Target, a mobilization protein from Pseudomonadota: MASEKLTKLEQQQAELQRKQDKIKAKIRAIKSKEQAEKRKKATHYKVLLGSFALRSFIDCGELPLVSAEQLRKFINDDKKFDELKSFIDDEIKKGKS

Starting binder, a 66-residue minibinder: QRRYSAAQRIEVAEMLRPYQRARRAIYERIRRALASGGSSSEEVIKLRLLLEFIDDYFDYYLRNAQ

Structure prediction before any mutation:
Amino acid sequence: MASEKLTKLEQQQAELQRKQDKIKAKIRAIKSKEQAEKRKKATHYKVLLGSFALRSFIDCGELPLVSAEQLRKFINDDKKFDELKSFIDDEIKKGKS
Amino acid sequence: QRRYSAAQRIEVAEMLRPYQRARRAIYERIRRALASGGSSSEEVIKLRLLLEFIDDYFDYYLRNAQ
Repeated sequence: MASEKLTKLEQQQAELQRKQDKIKAKIRAIKSKEQAEKRKKATHYKVLLGSFALRSFIDCGELPLVSAEQLRKFINDDKKFDELKSFIDDEIKKGKS
Repeated sequence: QRRYSAAQRIEVAEMLRPYQRARRAIYERIRRALASGGSSSEEVIKLRLLLEFIDDYFDYYLRNAQ
């Protein structure tokens, strides 16, 4: 009777531990996927901005500084412009710290 | 693995010199900015970002020119 109750509690603890481990694995997978998507977006933005800068240099002999006016001239999409400006601002903040 | 068509080889060769000239111009502006300010000025940070951006683009271009 007491031994049977202890065994049942130990089985419940093992089951809860498995559920906890499963949740932790899901959390790690979600965080990993979010970081991978963030890196993929950052790489895309850097390549796009690099192509803009190099094209401006080829076409005009000018080396643009990353600025809102020059970026808006290159980007015809308000949503994309906002994303790229936010990315540039974040990268500048990383460089200042 | 990298296989270039004749048109792609011409495009790569044509982009190399502009790319090298752009890098040199950025380095020169960084040098001037450092002489007048400091390594943490916003202009120097922006110029270092531009250098990173064109390097990343050129590496991407070479890797995906096939």

The site was largely helical. Binder helix 1 lay against target L54, F57, I58 and L63. Helix 2 ran from target K46 and V47, past G50 and loop residue L65, to I92 and K96. All structures and changes in binding described here came from calculation, not experiment.

## Design 1: A6P, P18Y, K46R

Binder A6 had no steady target contact, P18 rested on target I58, and binder K46 lay against target I92. The edited design was predicted to bind better and became the incumbent. Y18 kept the I58 contact, while R46 stayed on I92 and added a hydrogen bond to the target's L65 backbone. Arginine's longer reach may have helped, although no edit was tested alone.

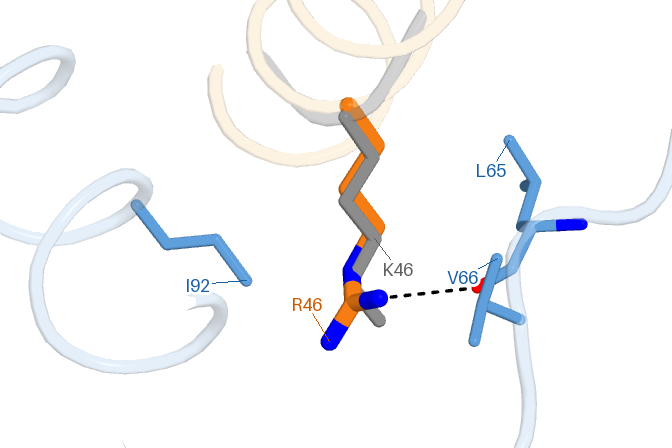
K46R with target L65, V66 and I92; old side chains are gray, new ones orange and target residues blue. In every panel, a dashed line is a polar contact in that particular model; the text goes by what most predictions agree on, which may be fewer bonds.

## Design 2: A7S, R46K, Y57A

Binder A7 was off the interface, R46 held target L65 and I92, and Y57 covered target V47, G50, S51 and L54. Predicted binding was sharply reduced, and no reliable complex emerged. Lysine at binder position 46 had served in the starting design, so I suspected the loss of the tyrosine ring more.

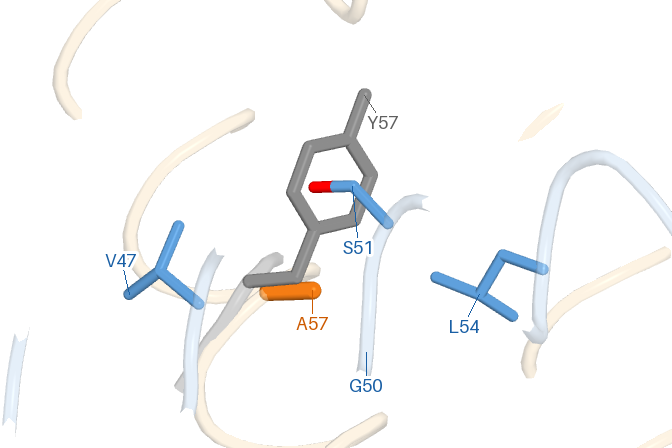
Y57A with target V47, G50, S51 and L54.

## Design 3: A22F, L49N, L50N

In the binder, A22 touched target F57, L49 touched target E91 and I92, and L50 touched target L63. The calculation strongly disfavored this design and could not place it with confidence. Asparagines are poor substitutes for leucines on a greasy surface, and phenylalanine may have been too large for the alanine's place.

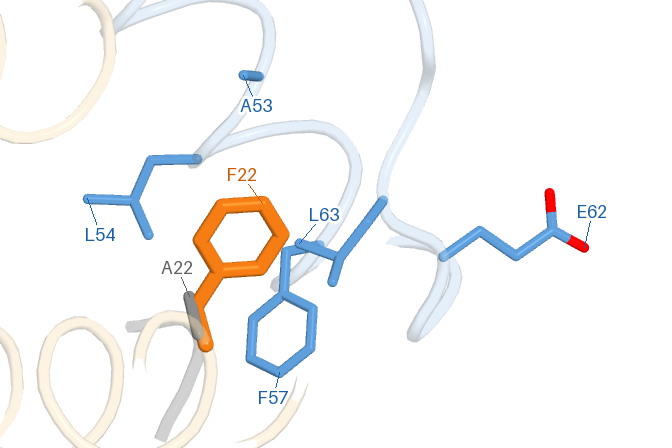
A22F laid onto the incumbent's pose, near target L54, F57 and L63.

## Design 4: L47V, Y60F

Binder L47 leaned on target L65, and Y60 on target V47. The design was predicted to bind much more weakly, with no settled pose. Valine is shorter and less suited to a helix, while phenylalanine lacks the hydroxyl, but the contacts did not explain so large a loss.

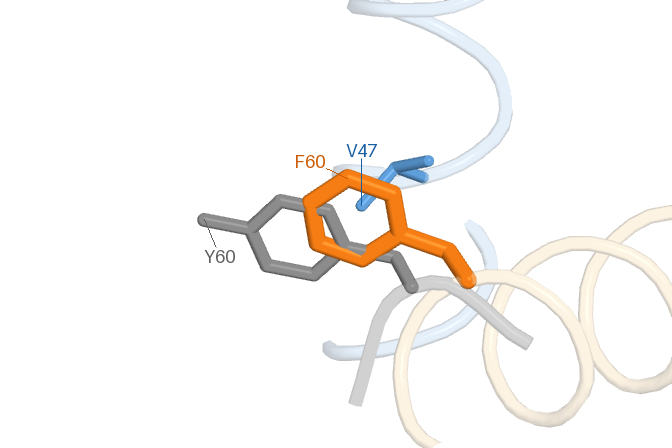
Y60F with target V47.

## Design 5: I45Q, F53A, Y57W

Binder I45 sat on target I92, G95 and K96; F53 on target K46, L49 and F87; and Y57 on the helix around target G50. Predicted binding was reduced. W57 retained the tyrosine's partners, but Q45 kept only G95 and A53 no longer reached F87. Binder E42 also lost its salt bridge to target K96. Binder L49 and L50 picked up contacts, apparently too little to replace the lost hydrophobic packing.

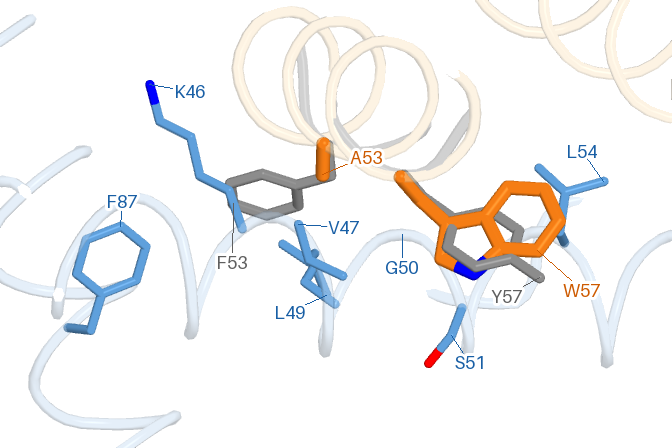
Y57W and F53A with target K46, L49, G50, L54 and F87.

## Design 6: A22L, I54Y, Y60F

Binder A22 faced target F57, I54 grazed target G50, A53 and L54, and Y60 met target V47. This combination was predicted to bind far worse, and its placement was uncertain. Larger residues at 22 and 54 may have held the helices apart, though Y60F, shared with design 4, was also suspect.

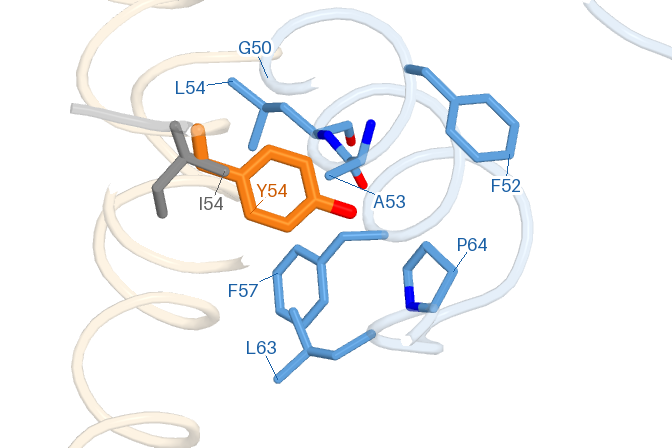
I54Y laid onto the incumbent's pose, near target G50, A53, L54 and F57.

## Design 7: I45Q, L50I, E52M

Binder I45 contacted target I92, G95 and K96, and L50 contacted target L63. Binder E52 formed a salt bridge with target K46 but lay near the like charge of target E91. Predicted binding fell steeply, leaving no dependable model. Any relief of repulsion was probably outweighed by losing the salt bridge and altering the hydrophobic side chains.

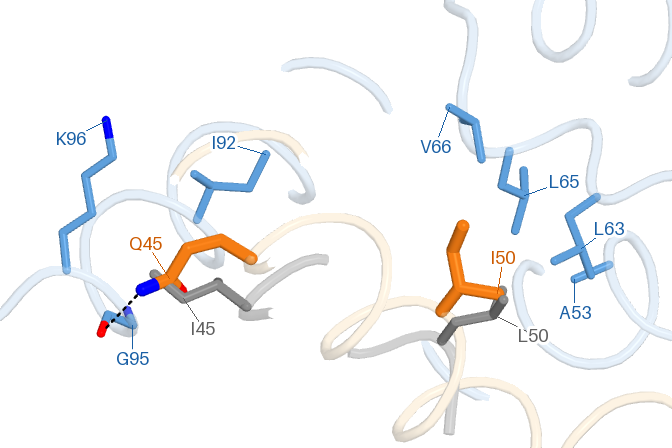
L50I and I45Q with target L63, L65, I92, G95 and K96.

## Design 8: R21H, A25F, Y57N

Binder R21 lay on target F57, A25 only brushed target F57 and L63, and Y57 spanned target V47 to L54. The design was heavily disfavored by the calculation, with no trustworthy pose. A small polar asparagine seemed unlikely to cover the tyrosine's patch, and the helix 1 edits may have added to the cost.

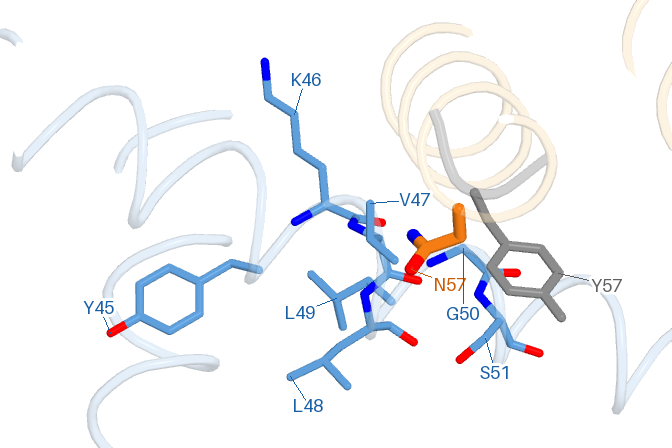
Y57N laid onto the incumbent's pose, near target V47, G50 and S51.

## Design 9: Q1N, I54V, Y57G

Binder Q1 made no lasting contact, I54 lightly touched target G50, A53 and L54, and Y57 lay over the same target helix. Much weaker binding was predicted, without a convincing complex. Glycine was the likeliest cause, since it removes the ring and tends to loosen a helix.

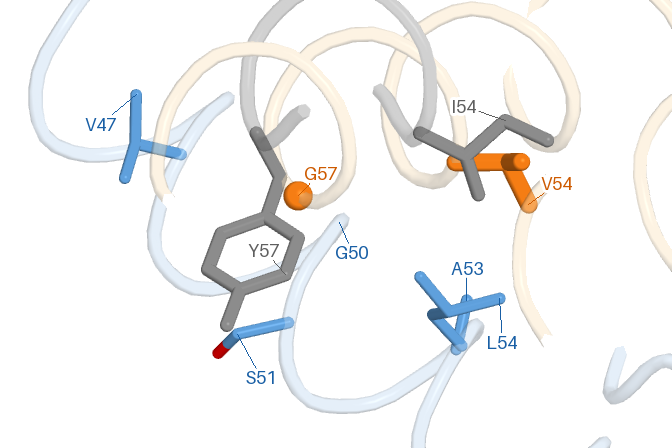
Y57G and I54V laid onto the incumbent's pose, near target V47, G50, A53 and L54.

## Design 10: A22M, I26R, F53Y

Binder A22 met target F57, I26 met target L63, and F53 nestled among target K46, L49 and F87. The design was predicted to bind far less tightly and had no well-defined pose. The edits brought bulk, a charge and a hydroxyl to mostly nonpolar contacts, and any could have been responsible.

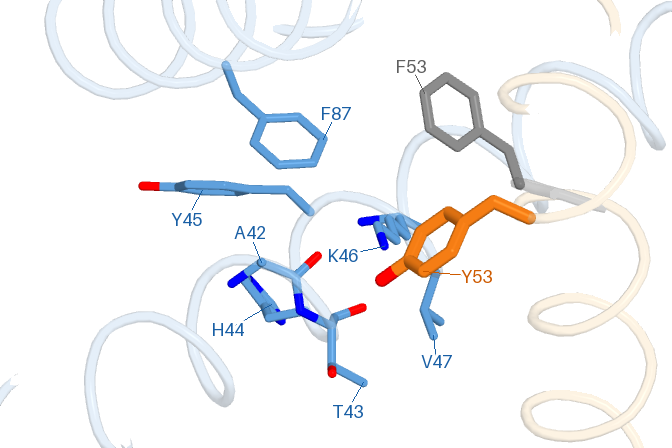
F53Y laid onto the incumbent's pose, near target K46, V47 and F87.

## Design 11: E42S, F53M, I54R

Binder E42 touched target I92 and paired with target K96, F53 reached target F87, and I54 skimmed target G50, A53 and L54. The calculation went strongly against this design, and its docking was unresolved. Serine could not keep the salt bridge, methionine lacked the ring, and arginine probably put a charge between closely packed helices.

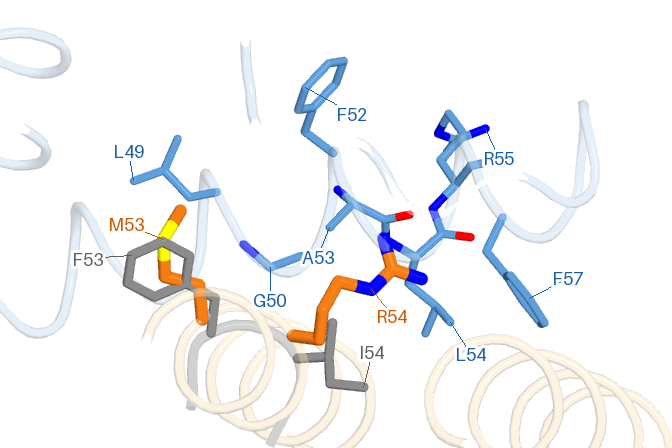
F53M and I54R laid onto the incumbent's pose, near target L49, G50, A53 and L54.

## Design 12: Y18T, A25L, R46W

Binder Y18 rested on target I58, A25 was just within reach of target F57 and L63, and R46 engaged target L65 and I92. Predicted binding was greatly reduced. T18 and L25 both contacted F57, but W46 traded the backbone hydrogen bond and I92 for packing on target V66. Binder M15 left target L54 and I58, and binder L47 left L65, suggesting that the new contacts came at the expense of the wider fit.

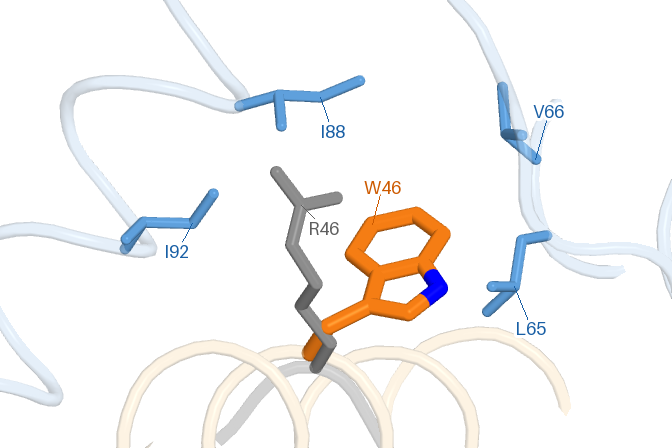
R46W with target L65, V66, I88 and I92.

## Design 13: E42I, Y57H, Y60H

Binder E42 was salt-bridged to target K96, while Y57 and Y60 shared target V47. This design was predicted to bind much worse, and no clear arrangement was found. The charge pair was removed, and the smaller, more polar histidines probably covered the target helix poorly.

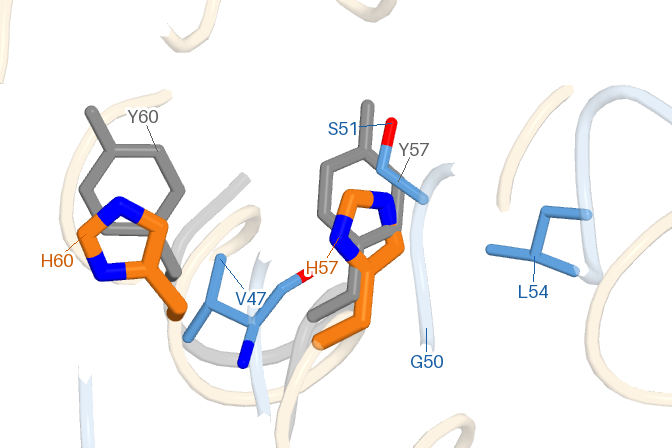
Y57H and Y60H with target V47, G50, S51 and L54.

## Design 14: E42L, R46N, E52P

Binder E42 and E52 paired with target K96 and K46, respectively, and binder R46 bonded to the target's L65 backbone. Predicted binding dropped markedly, with the pose left in doubt. Neither salt bridge could survive these edits, and a proline in mid-helix may well have distorted helix 2.

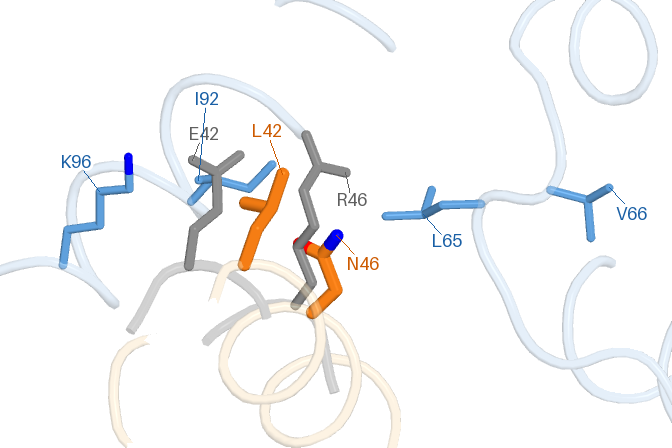
R46N and E42L with target L65, V66, I92 and K96.

## Design 15: Y27R, S40K

Neither binder Y27, in helix 1, nor S40, in the loop, touched the target consistently. The design was predicted to bind more tightly and replaced design 1 as the incumbent. K40 lay along target K96 and hydrogen-bonded to the target's S97 backbone, though binder E42 slipped off target I92. R27 made no steady contact, so the lysine's reach was the more plausible, if unproven, explanation.

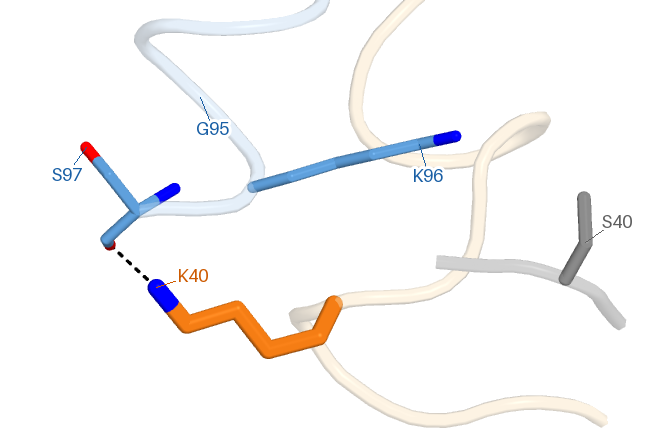
S40K with target G95, K96 and S97, the old binder laid onto the new pose.

## Design 16: A25I, I54V, D56A

Binder A25 now only grazed target L63, I54 sat on target A53, and D56 lay against target K46. The calculation favored this design, and all three edits were carried forward. I25 packed against target F57 and L63, and binder A22 also reached L63. V54 made only light contact, and A56 stayed on target K46. Binder L50 left the target loop, and R46 shifted its backbone bond from target L65 to V66. Better filling beside F57 and L63 may have driven the gain, though the edits were not separated.

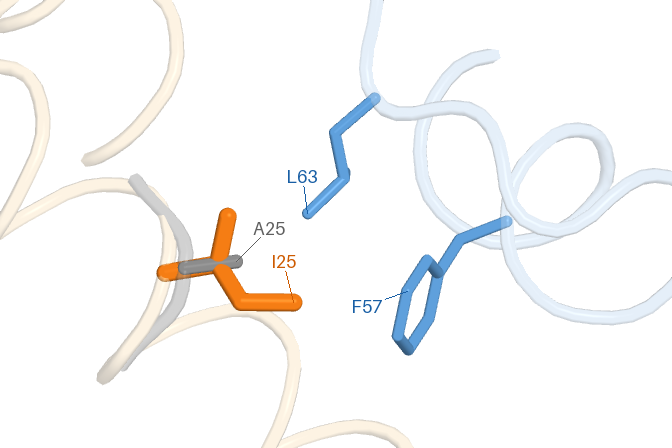
A25I with target F57 and L63.

## Design 17: R21I, R46V, F53R

Binder R21 flanked target F57, R46 held target I92 and the V66 backbone, and F53 sat among target K46, L49 and F87. Binding was predicted to be far weaker than the incumbent's, with no credible pose. Valine could not supply the side-chain hydrogen bond, and arginine probably suited a hydrophobic site beside a lysine poorly.

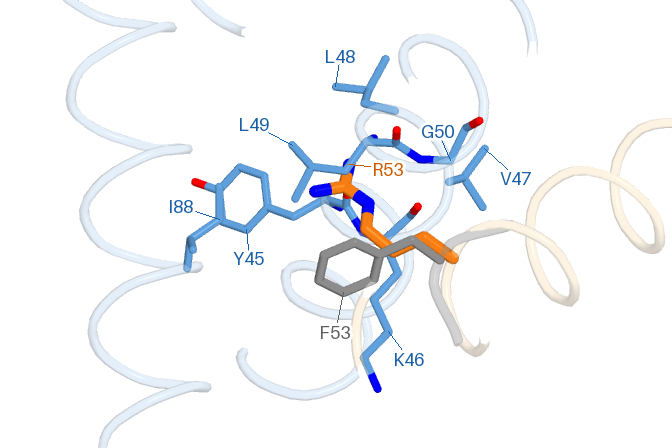
F53R laid onto the incumbent's pose, near target K46, L49 and I88.

## Design 18: I25T, L49D, A56I

Binder I25 bridged target F57 and L63, L49 lay on target E91 and I92, and A56 touched target K46. The design was strongly disfavored by the calculation and could not be positioned reliably. Aspartate would have faced the like charge of E91, threonine offered less nonpolar surface, and isoleucine may have crowded the target lysine.

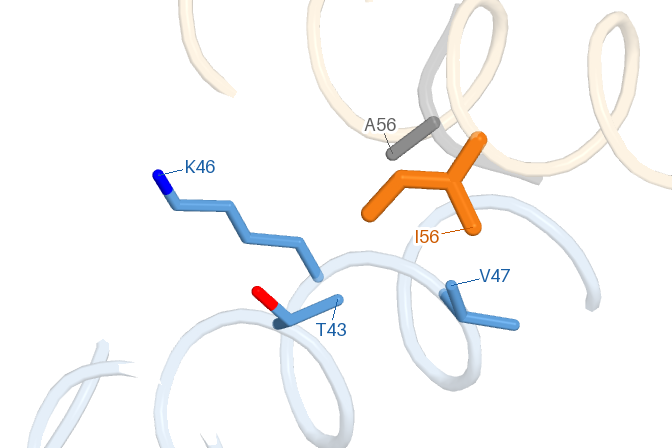
A56I laid onto the incumbent's pose, near target T43, K46 and V47.

## What the target wanted

The best was design 16: QRRYSPAQRIEVAEMLRYYQRARRIIRERIRRALASGGSKSEEVIRLRLLLEFVDAYFDYYLRNAQ

It carried A6P, P18Y, A25I, Y27R, S40K, K46R, I54V and D56A, and was predicted to bind far better than the start, with a confidently modelled interface.

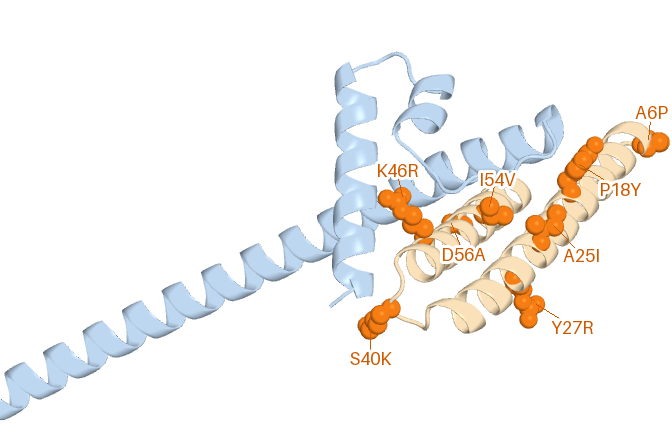
The final complex, with the target pale blue, the binder pale orange and side chains that differ from the start as orange spheres.

The predictions favored nonpolar packing from helix 1, with binder M15, Y18, A22, I25 and I26 covering target L54, F57, I58 and L63. On helix 2, they favored aromatic rings at binder 53, 57 and 60 over the target surface around L49, G50 and V47. Aliphatic binder I45 and L49 suited target I92, as L47 suited target L65.

Around this core, the favored design had binder E42 and E52 paired with target K96 and K46. Long basic side chains, binder R29, K40 and R46, reached the target backbone at L63, S97 and V66.

The calculations argued against enlarging binder 22 or 54, removing the ring at 53, putting small or polar residues at 57, making 45 or 49 polar, and giving up the salt bridges. Because edits always came in groups, these were patterns across designs, not verdicts on single residues.